# Antibody Fv against a four-helix bundle protein

The target is a four-helix bundle protein from a Gemmatimonadaceae bacterium, and the sequence used may be only one domain of it. The binder is an antibody Fv, a VH paired with a VL. The structures were modelled, and every ranking on this page comes from predicted interfaces, not from affinity measured in a lab.

Target sequence: MEIWQRAHAMAMDVHRASGRMRGATHVSLRNQLVRAAMSVPTNIVEGRAQRTEPDFRRFLGYAVASLDEVEYHLIVARDIKAMKDPDFRSLLAQVTLIRKQTHALIKKLKPAATSQKSR

Starting binder (VH and VL): VH: EVQLLESGPELVRLGASVKVSCKASGYTFSYFLIYWVKQSHGKSLEWIGYIEFYYGLASYNQKFKGKATLTVDKSSSTAFMHLNSLTSEDSAVYYCARFYDGTGGINSRAYWGQGTSVTVSS VL: DIVMTQAAPSVPVTPGESVSISCRSSKSVLSIFGNNLLYWFLQRPGQSPQLLIYRASNRASGVPDRFSGSGSGTAFTLRISKVEAEDVGVYYCMQGLHTPLTFGGGTKLDVK

Folding the sequences together gives this model.
Amino acid sequence: MEIWQRAHAMAMDVHRASGRMRGATHVSLRNQLVRAAMSVPTNIVEGRAQRTEPDFRRFLGYAVASLDEVEYHLIVARDIKAMKDPDFRSLLAQVTLIRKQTHALIKKLKPAATSQKSR
Amino acid sequence: EVQLLESGPELVRLGASVKVSCKASGYTFSYFLIYWVKQSHGKSLEWIGYIEFYYGLASYNQKFKGKATLTVDKSSSTAFMHLNSLTSEDSAVYYCARFYDGTGGINSRAYWGQGTSVTVSS
Amino acid sequence: DIVMTQAAPSVPVTPGESVSISCRSSKSVLSIFGNNLLYWFLQRPGQSPQLLIYRASNRASGVPDRFSGSGSGTAFTLRISKVEAEDVGVYYCMQGLHTPLTFGGGTKLDVK
């Protein structure tokens, strides 16, 4: 499975779980969670369409930032009991996998050993 | 919540080097990009490049290759910009910035450091 | 490189009036998903830039609704209705589609 396909599936699962986060007190959290989740696959695909590796890496960075926002919103949602533990654990596992794969792709784009090192 | 704190003003001699720091605080994320921007004499903003914190990978505007070197210290969440072989053309305010952006449904955010004035004396 | 052009270096305005600031790009800044990766910043005197508008038409958090953005592709407009004294400063457009990221030359808002 390509990273964007996993990110799309995660976004769909976030959308479904957000439907169970009913109540006026959760609207802002729900909207932010859904927006962040949708941004992940969108930035991966946009990055893939870029013509240069620096631009591809830049959009993959935006995707990782969105993954971090998804994780934060998931933690808040569990902690205020807006989201049940099974949904939280399932979504967090998906976020973790996608983050690992996105980091691996970023590393693959890293310049060859003849480039300036900054590790 | 996110803050970028730059190092203080620098007065440096022609031909010397200077290192500007940009400390990020206010969040716990392990991956982000820092952009560096030059502003001469209260005029146009010029993008110098970006650096990402995870691998320390930098990308430069061609105009600044050889002039600027971007590095990070991941443990202190600090980005650095080193300017070498300074001339009067390098006198400017230098900003670090973080953009949350791309395409998709999230709200974009931009956080700017307060700026570091670099003055190159003859 | 994508060249960003703000044709007016300054615009005079009286408080309470509306004003429009233009920005053109040498190439389309439209993403494959139809988002215009075009941004407006305000730099007030002595301050760092602040984001006003992202992706051409979306107000950043905390930005008053008297600020609005419009346009697509290569031509963009920032509109400020009922200008206030605090709106004084220089307005920059920026494209975020392709590196090098590029800014317009800025448009100074001269508030009487």

## The site

The site runs across the faces of several helices and takes in a short loop at Q50–T52 and the chain near K110 and P111. It is strongly charged. R35, R57, R58, K107 and K110 bring positive charge, while E46, D55, D68 and E69 bring negative charge. Among them lie the aromatic rings of F59 and Y62 and greasy or small residues such as V45, A49, A65 and I106.

Binder residues carry the prefix H: or L: for their chain, and their numbers simply count along that chain. Residues without a prefix belong to the target. Each design was compared with the best one so far, called the reference.

## Heavy-chain loops over R58 and R35

The first design combined H:Y35G/Y50M/G56L/I106Y. Computed binding went down, so the starting binder remained the reference. In CDR-H1, H:Y35 had lain against R58 and hydrogen-bonded to Y62; glycine did neither. In CDR-H2, H:M50 still covered R58 but lost the tyrosine's hydrogen bond to the backbone of P54, and H:L56 found no partner. In CDR-H3, H:I106 had rested on R35, A36 and S39, whereas tyrosine kept only R35. The salt bridge from H:R109 to E69 also disappeared, though H:Y100 gained a hydrogen bond to E69. The lost contacts probably outweighed that gain, but the four replacements cannot be ranked.

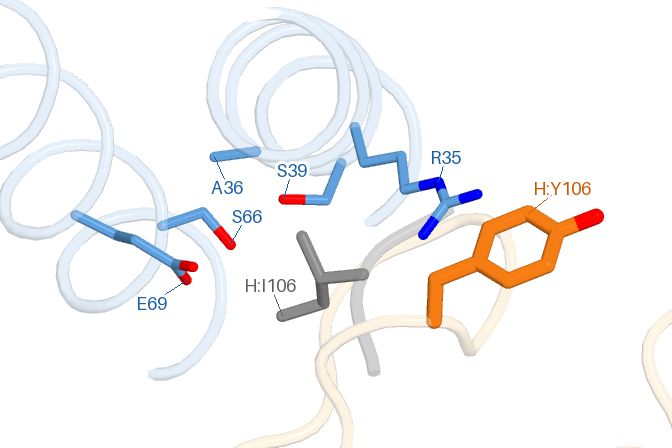
Close-up of H:I106Y, with the old side chain gray, the new one orange, and target residues R35, A36, S39, S66 and E69 blue. Each close-up shows one of several predicted models, with close polar atoms joined by dashes; the text goes by what most predictions agree on, which may be fewer bonds.

## CDR-H2 at H:57, beside K107 and P111

The next design carried one replacement, H:L57F. Predicted affinity was higher, and this design became the reference. Leucine had touched R57 and K110. Phenylalanine kept both and also reached I106, K107 and P111, while nearby H:Y55 gained a hydrogen bond to H103. A likely reason is size: the larger, flat ring can cover more of this mixed surface, including the greasy parts of the lysine side chains.

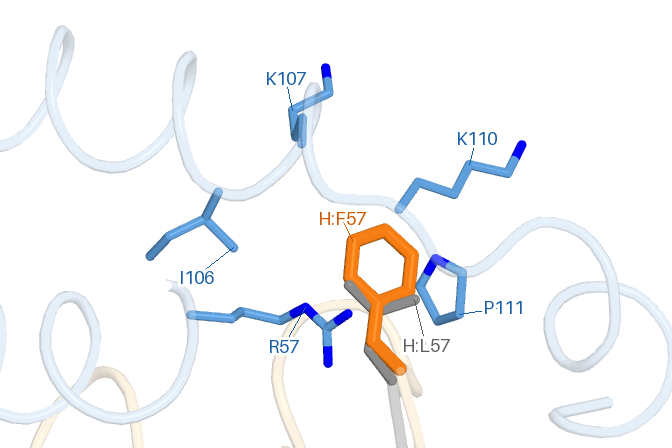
Close-up of H:L57F with target residues R57, I106, K107, K110 and P111.

Another design joined H:Y31F/F57I/I106T with L:S31N. By the model it was far less likely to bind, and the reference stayed. H:F31 kept all four of the tyrosine's neighbors, G61, V64, H103 and I106. H:I57 kept only R57 of the five residues phenylalanine had covered. H:T106 gave up A36 and S39 for a slight touch on R35, and L:N31 leaned a little more firmly on E46. H:Y55 lost its hydrogen bond to H103 and its contact with I106. The smaller side chains at H:57 and H:106 plausibly cost greasy contact, though the design does not separate them.

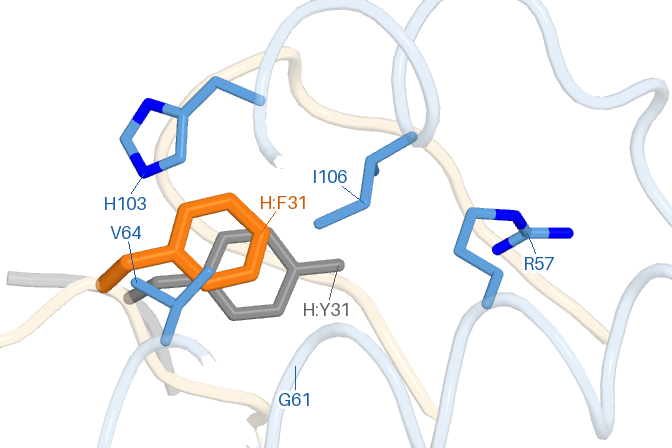
Close-up of H:Y31F with target residues R57, G61, V64, H103 and I106.

## CDR-H3 and the light chain around E46 and R58

Here H:T103Y was combined with L:L37R/G96D. Computed binding went up, and all three replacements were carried forward. H:T103 had rested on E46, with its backbone hydrogen-bonded to N43. Tyrosine touched T42, E46 and F59 and hydrogen-bonded to E46. L:R37 kept the leucine's contact with F59 but brought its positive charge close to that of R58. L:D96 held the same backbone hydrogen bond to R58 as glycine had. Some contacts were lost elsewhere, including H:L33 on R58. The tyrosine's larger, partly polar ring may have helped, but no variant isolates it.

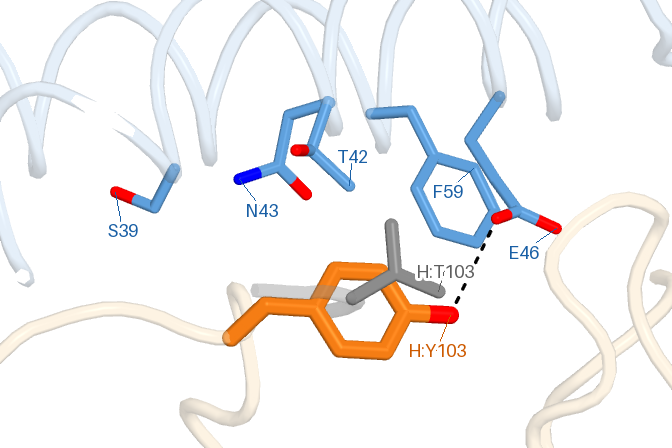
Close-up of H:T103Y with target residues S39, T42, N43, E46 and F59.

The following design changed H:Y35T/F57P/G102S and L:D96K. Computed binding fell sharply, and the reference was unchanged. H:T35 lost the hydrogen bond to Y62, and H:P57 kept only P111 of the phenylalanine's five neighbors. H:S102 lost the backbone hydrogen bond that glycine had made to N43. L:K96 retained its backbone hydrogen bond to R58. H:Y50 also lost its hydrogen bonds to R57 and to the backbone of P54, while L:R37 gained a salt bridge with E46. Proline is smaller than phenylalanine and has no aromatic ring, which fits the lost coverage, but the blame is shared among four changes.

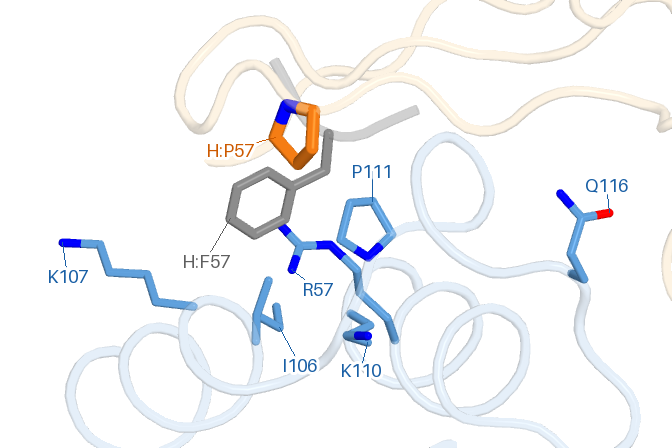
Close-up of H:F57P with target residues R57, I106, K107, K110, P111 and Q116.

## CDR-H1 against R58, Y62 and D68

H:L33M was tried alone. Predicted affinity was essentially unchanged, and the replacement was not kept. Leucine had only grazed R58; methionine lay against both R58 and Y62, and H:Y103 added contact with N43. The contacts grew without any matching gain, and they do not explain why. Both side chains are greasy and similar in size, so a small effect is at least unsurprising.

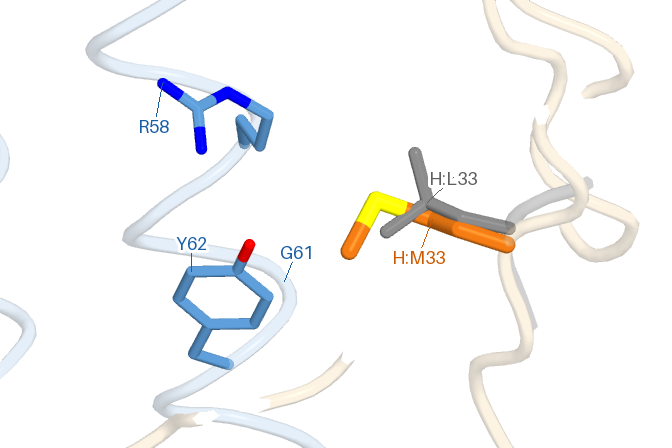
Close-up of H:L33M with target residues R58, G61 and Y62.

The next combination was H:F29S/A58K/D101N with L:F33M. The model found it about as likely to bind as the reference, which stayed in place. H:F29 had covered A65, D68 and E69; serine exchanged that for a hydrogen bond to D68. H:A58 had only brushed R57 and P111, and lysine touched neither. H:N101 hydrogen-bonded to N43 and sat more firmly on Y62 than aspartate had. L:M33 kept the phenylalanine's contacts with T42, V45 and E46. Gains and losses may have cancelled out, so this result does not show that each replacement is neutral by itself.

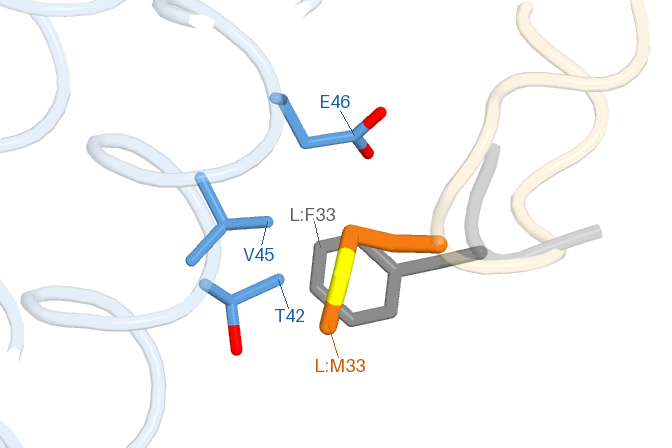
Close-up of L:F33M with target residues T42, V45 and E46.

## CDR-H2 over P54 and H103

This design brought together H:Y50M/R109K and L:D96Y/L101F. Its predicted affinity was higher, and it became the new reference. H:Y50 had hydrogen-bonded to R57 and to the backbone of P54; methionine instead lay against P54 and R58. Neither arginine nor lysine at H:109 touched the target. L:Y96 gave up the backbone hydrogen bond to R58 for a slight touch, while L:F101 settled on R58 where leucine had only skimmed it. Although unchanged, H:D101 gained a salt bridge with R58 and a hydrogen bond to Y62. Greasy and aromatic contact around R58, together with an opposite charge, may explain the gain, but credit cannot be divided among the replacements.

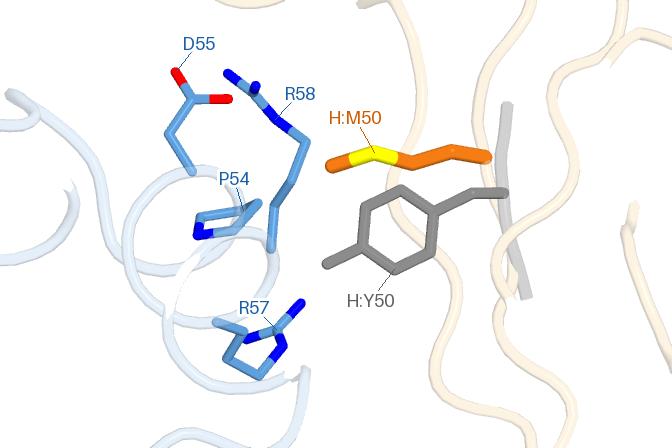
Close-up of H:Y50M with target residues P54, D55, R57 and R58.

H:Y55K came next, again alone. By the model, this design was far less likely to bind, and the reference held. H:Y55 had hydrogen-bonded to H103 and lain across H103, I106 and K107. With lysine, the prediction no longer settled on a dependable arrangement, so no new contacts can be described. Lysine lacks the aromatic ring and would bring a second positive charge near K107, a plausible reason for the large drop.

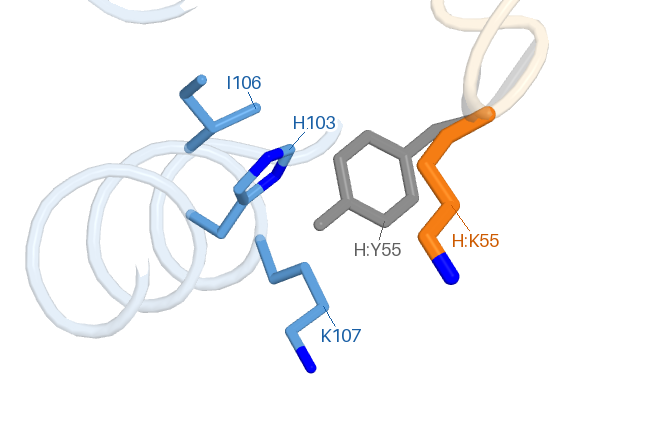
H:Y55K laid onto the earlier design's pose, with target residues H103, I106 and K107.

## The CDR-H3 glycine and the light-chain contacts

H:G104V was paired with L:I32V/F101Y. Predicted affinity was much lower, and none of the three was kept. H:G104 had made a backbone hydrogen bond to R35; valine lost it and touched S66 instead. L:V32 kept A49 but let go of E46, as might be expected of a smaller side chain. L:Y101 still covered R58 and added hydrogen bonds to D55 and R58. Elsewhere, H:Y35 lost its hydrogen bond to Y62, and L:H98 lost the one to Q50. The design does not show which replacement did the damage.

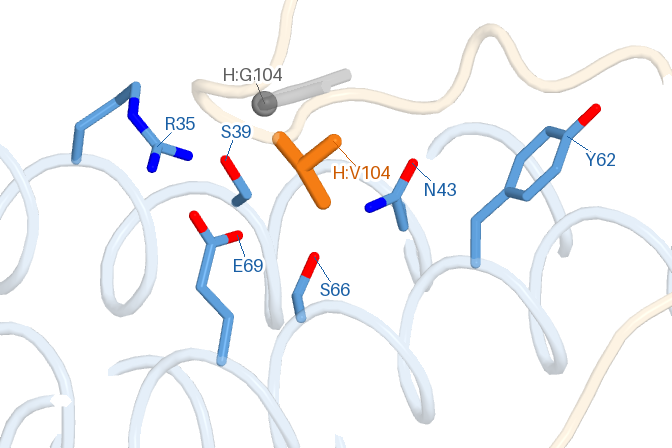
Close-up of H:G104V with target residues R35, S39, N43, Y62, S66 and E69.

H:L33E then appeared with L:R37L/Y96G. Computed binding went down, and the reference stayed. H:E33 met R58 only slightly where leucine had rested on it, and no salt bridge formed despite the opposite charges. L:L37 lost the arginine's salt bridge with E46, though it also removed a positive charge from beside R58. L:G96 regained a backbone hydrogen bond to R58. H:D101 lost both its salt bridge with R58 and its hydrogen bond to Y62. Fewer charge pairings may account for the drop, but the cause remains shared.

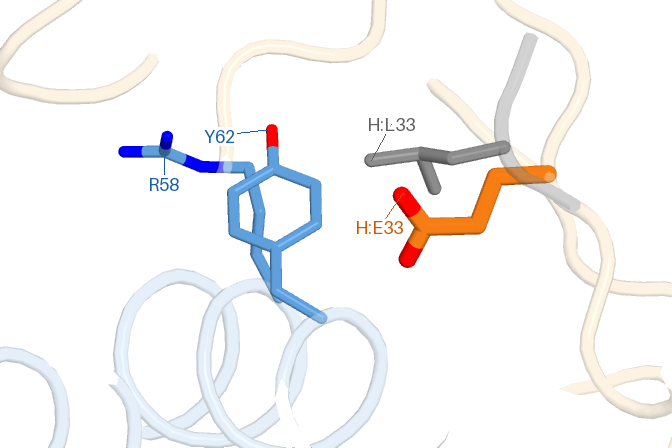
Close-up of H:L33E with target residues R58 and Y62.

L:H98T was tested by itself. Computed binding was level with the reference, and histidine was retained. It had hydrogen-bonded to Q50 and lain against R51; threonine gave up both and hydrogen-bonded to D55. One polar contact may roughly have replaced another.

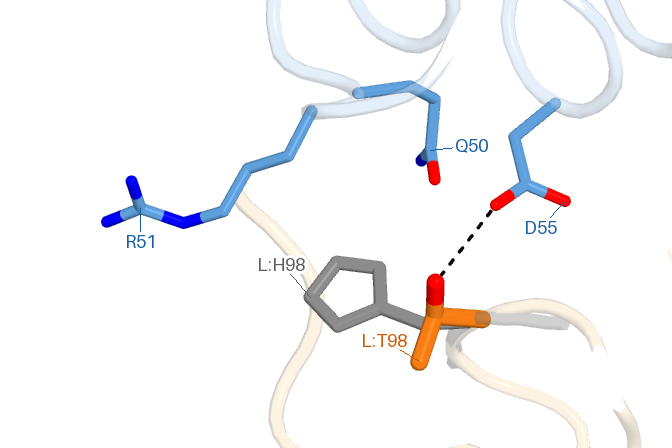
Close-up of L:H98T with target residues Q50, R51 and D55.

## Back to H:50 and CDR-H3

One design joined H:F29Y/M50Y with L:H98Q. The model rated it far less likely to bind, so the reference was not replaced. H:Y29 kept A65 and added contact and a hydrogen bond with E69. H:Y50 restored the hydrogen bond to the backbone of P54 and still covered R58, but no longer lay against P54 itself. L:Q98 lost the hydrogen bond to Q50 and only skimmed R51. These mixed changes do not explain so large a fall.

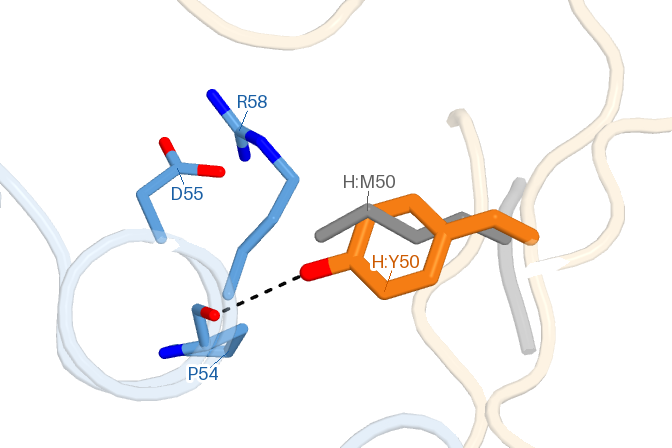
Close-up of H:M50Y with target residues P54, D55 and R58.

Another design changed H:Y100D/D101L/Y103S. Its predicted affinity was lower, and the reference was kept. H:D100 lost the tyrosine's contact with Y62. H:L101 still touched Y62 but could not keep the aspartate's salt bridge with R58 or its hydrogen bond to Y62. H:S103 lost contact with T42, N43 and E46, along with the hydrogen bonds to N43 and E46, leaving only light touches on S39 and S66. Losing two aromatic rings and a useful negative charge is a reasonable explanation for the set as a whole.

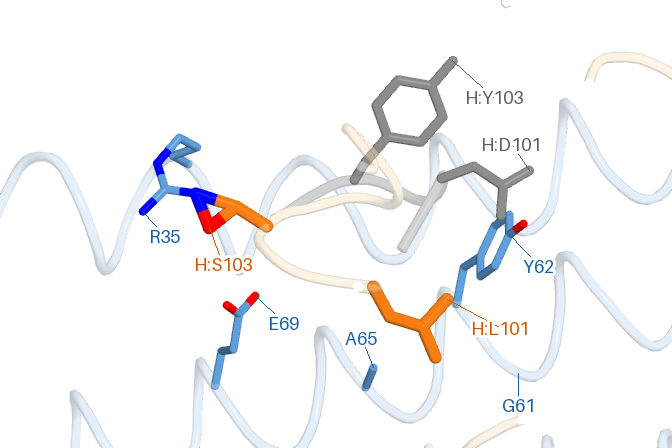
H:Y103S and H:D101L, with the old binder laid onto the new pose and target residues R35, G61, Y62, A65 and E69.

## The best design

The best design was the one that introduced H:Y50M/R109K and L:D96Y/L101F, on top of H:L57F/T103Y and L:L37R. By the model, it was far more likely to bind than the starting binder.

Best binder (VH and VL): VH: EVQLLESGPELVRLGASVKVSCKASGYTFSYFLIYWVKQSHGKSLEWIGMIEFYYGFASYNQKFKGKATLTVDKSSSTAFMHLNSLTSEDSAVYYCARFYDGYGGINSKAYWGQGTSVTVSS VL: DIVMTQAAPSVPVTPGESVSISCRSSKSVLSIFGNNRLYWFLQRPGQSPQLLIYRASNRASGVPDRFSGSGSGTAFTLRISKVEAEDVGVYYCMQYLHTPFTFGGGTKLDVK

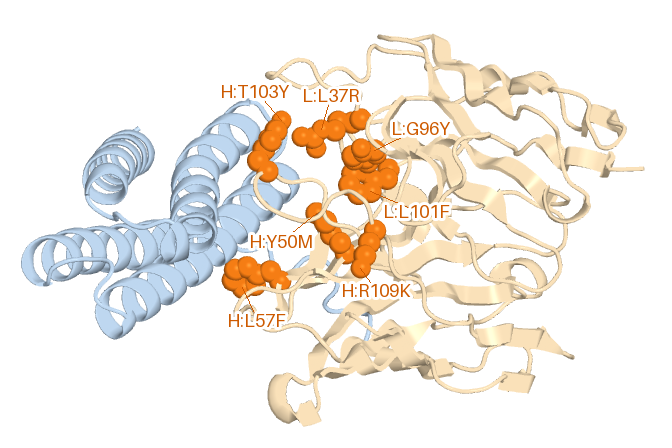
The whole final complex, target pale blue and binder pale orange, with side chains that differ from the start as orange spheres.

## What this target wants from a binder

The predictions favor broad aromatic contact from CDR-H2 along H103, I106, K107 and P111. Tyrosine at H:55 and phenylalanine at H:57 have the clearest support, since H:Y55K and H:L57F were each tested alone. Lysine at H:55 is best avoided. Isoleucine and proline at H:57 also look poor, though both came in mixed designs.

In CDR-H3, the predictions favor a tyrosine at H:103 near E46 and an aspartate at H:101 facing R58 and Y62, with less certainty because neither was isolated. Glycine at H:102 and H:104 is the cautious choice. Around R58, a greasy residue at H:33 seems suitable, with leucine and methionine about equal, while glutamate appeared only in a weaker design. H:50 depends on its surroundings: methionine appeared in both a weaker and a stronger design.

On the light chain, phenylalanine at L:101 and arginine at L:37 belong to the best design, but their separate effects are unknown. L:98 tolerates histidine or threonine. The broader lesson is to match the charges at E46 and R58, cover the greasy surface with rings, and not expect an added contact to improve predicted binding by itself.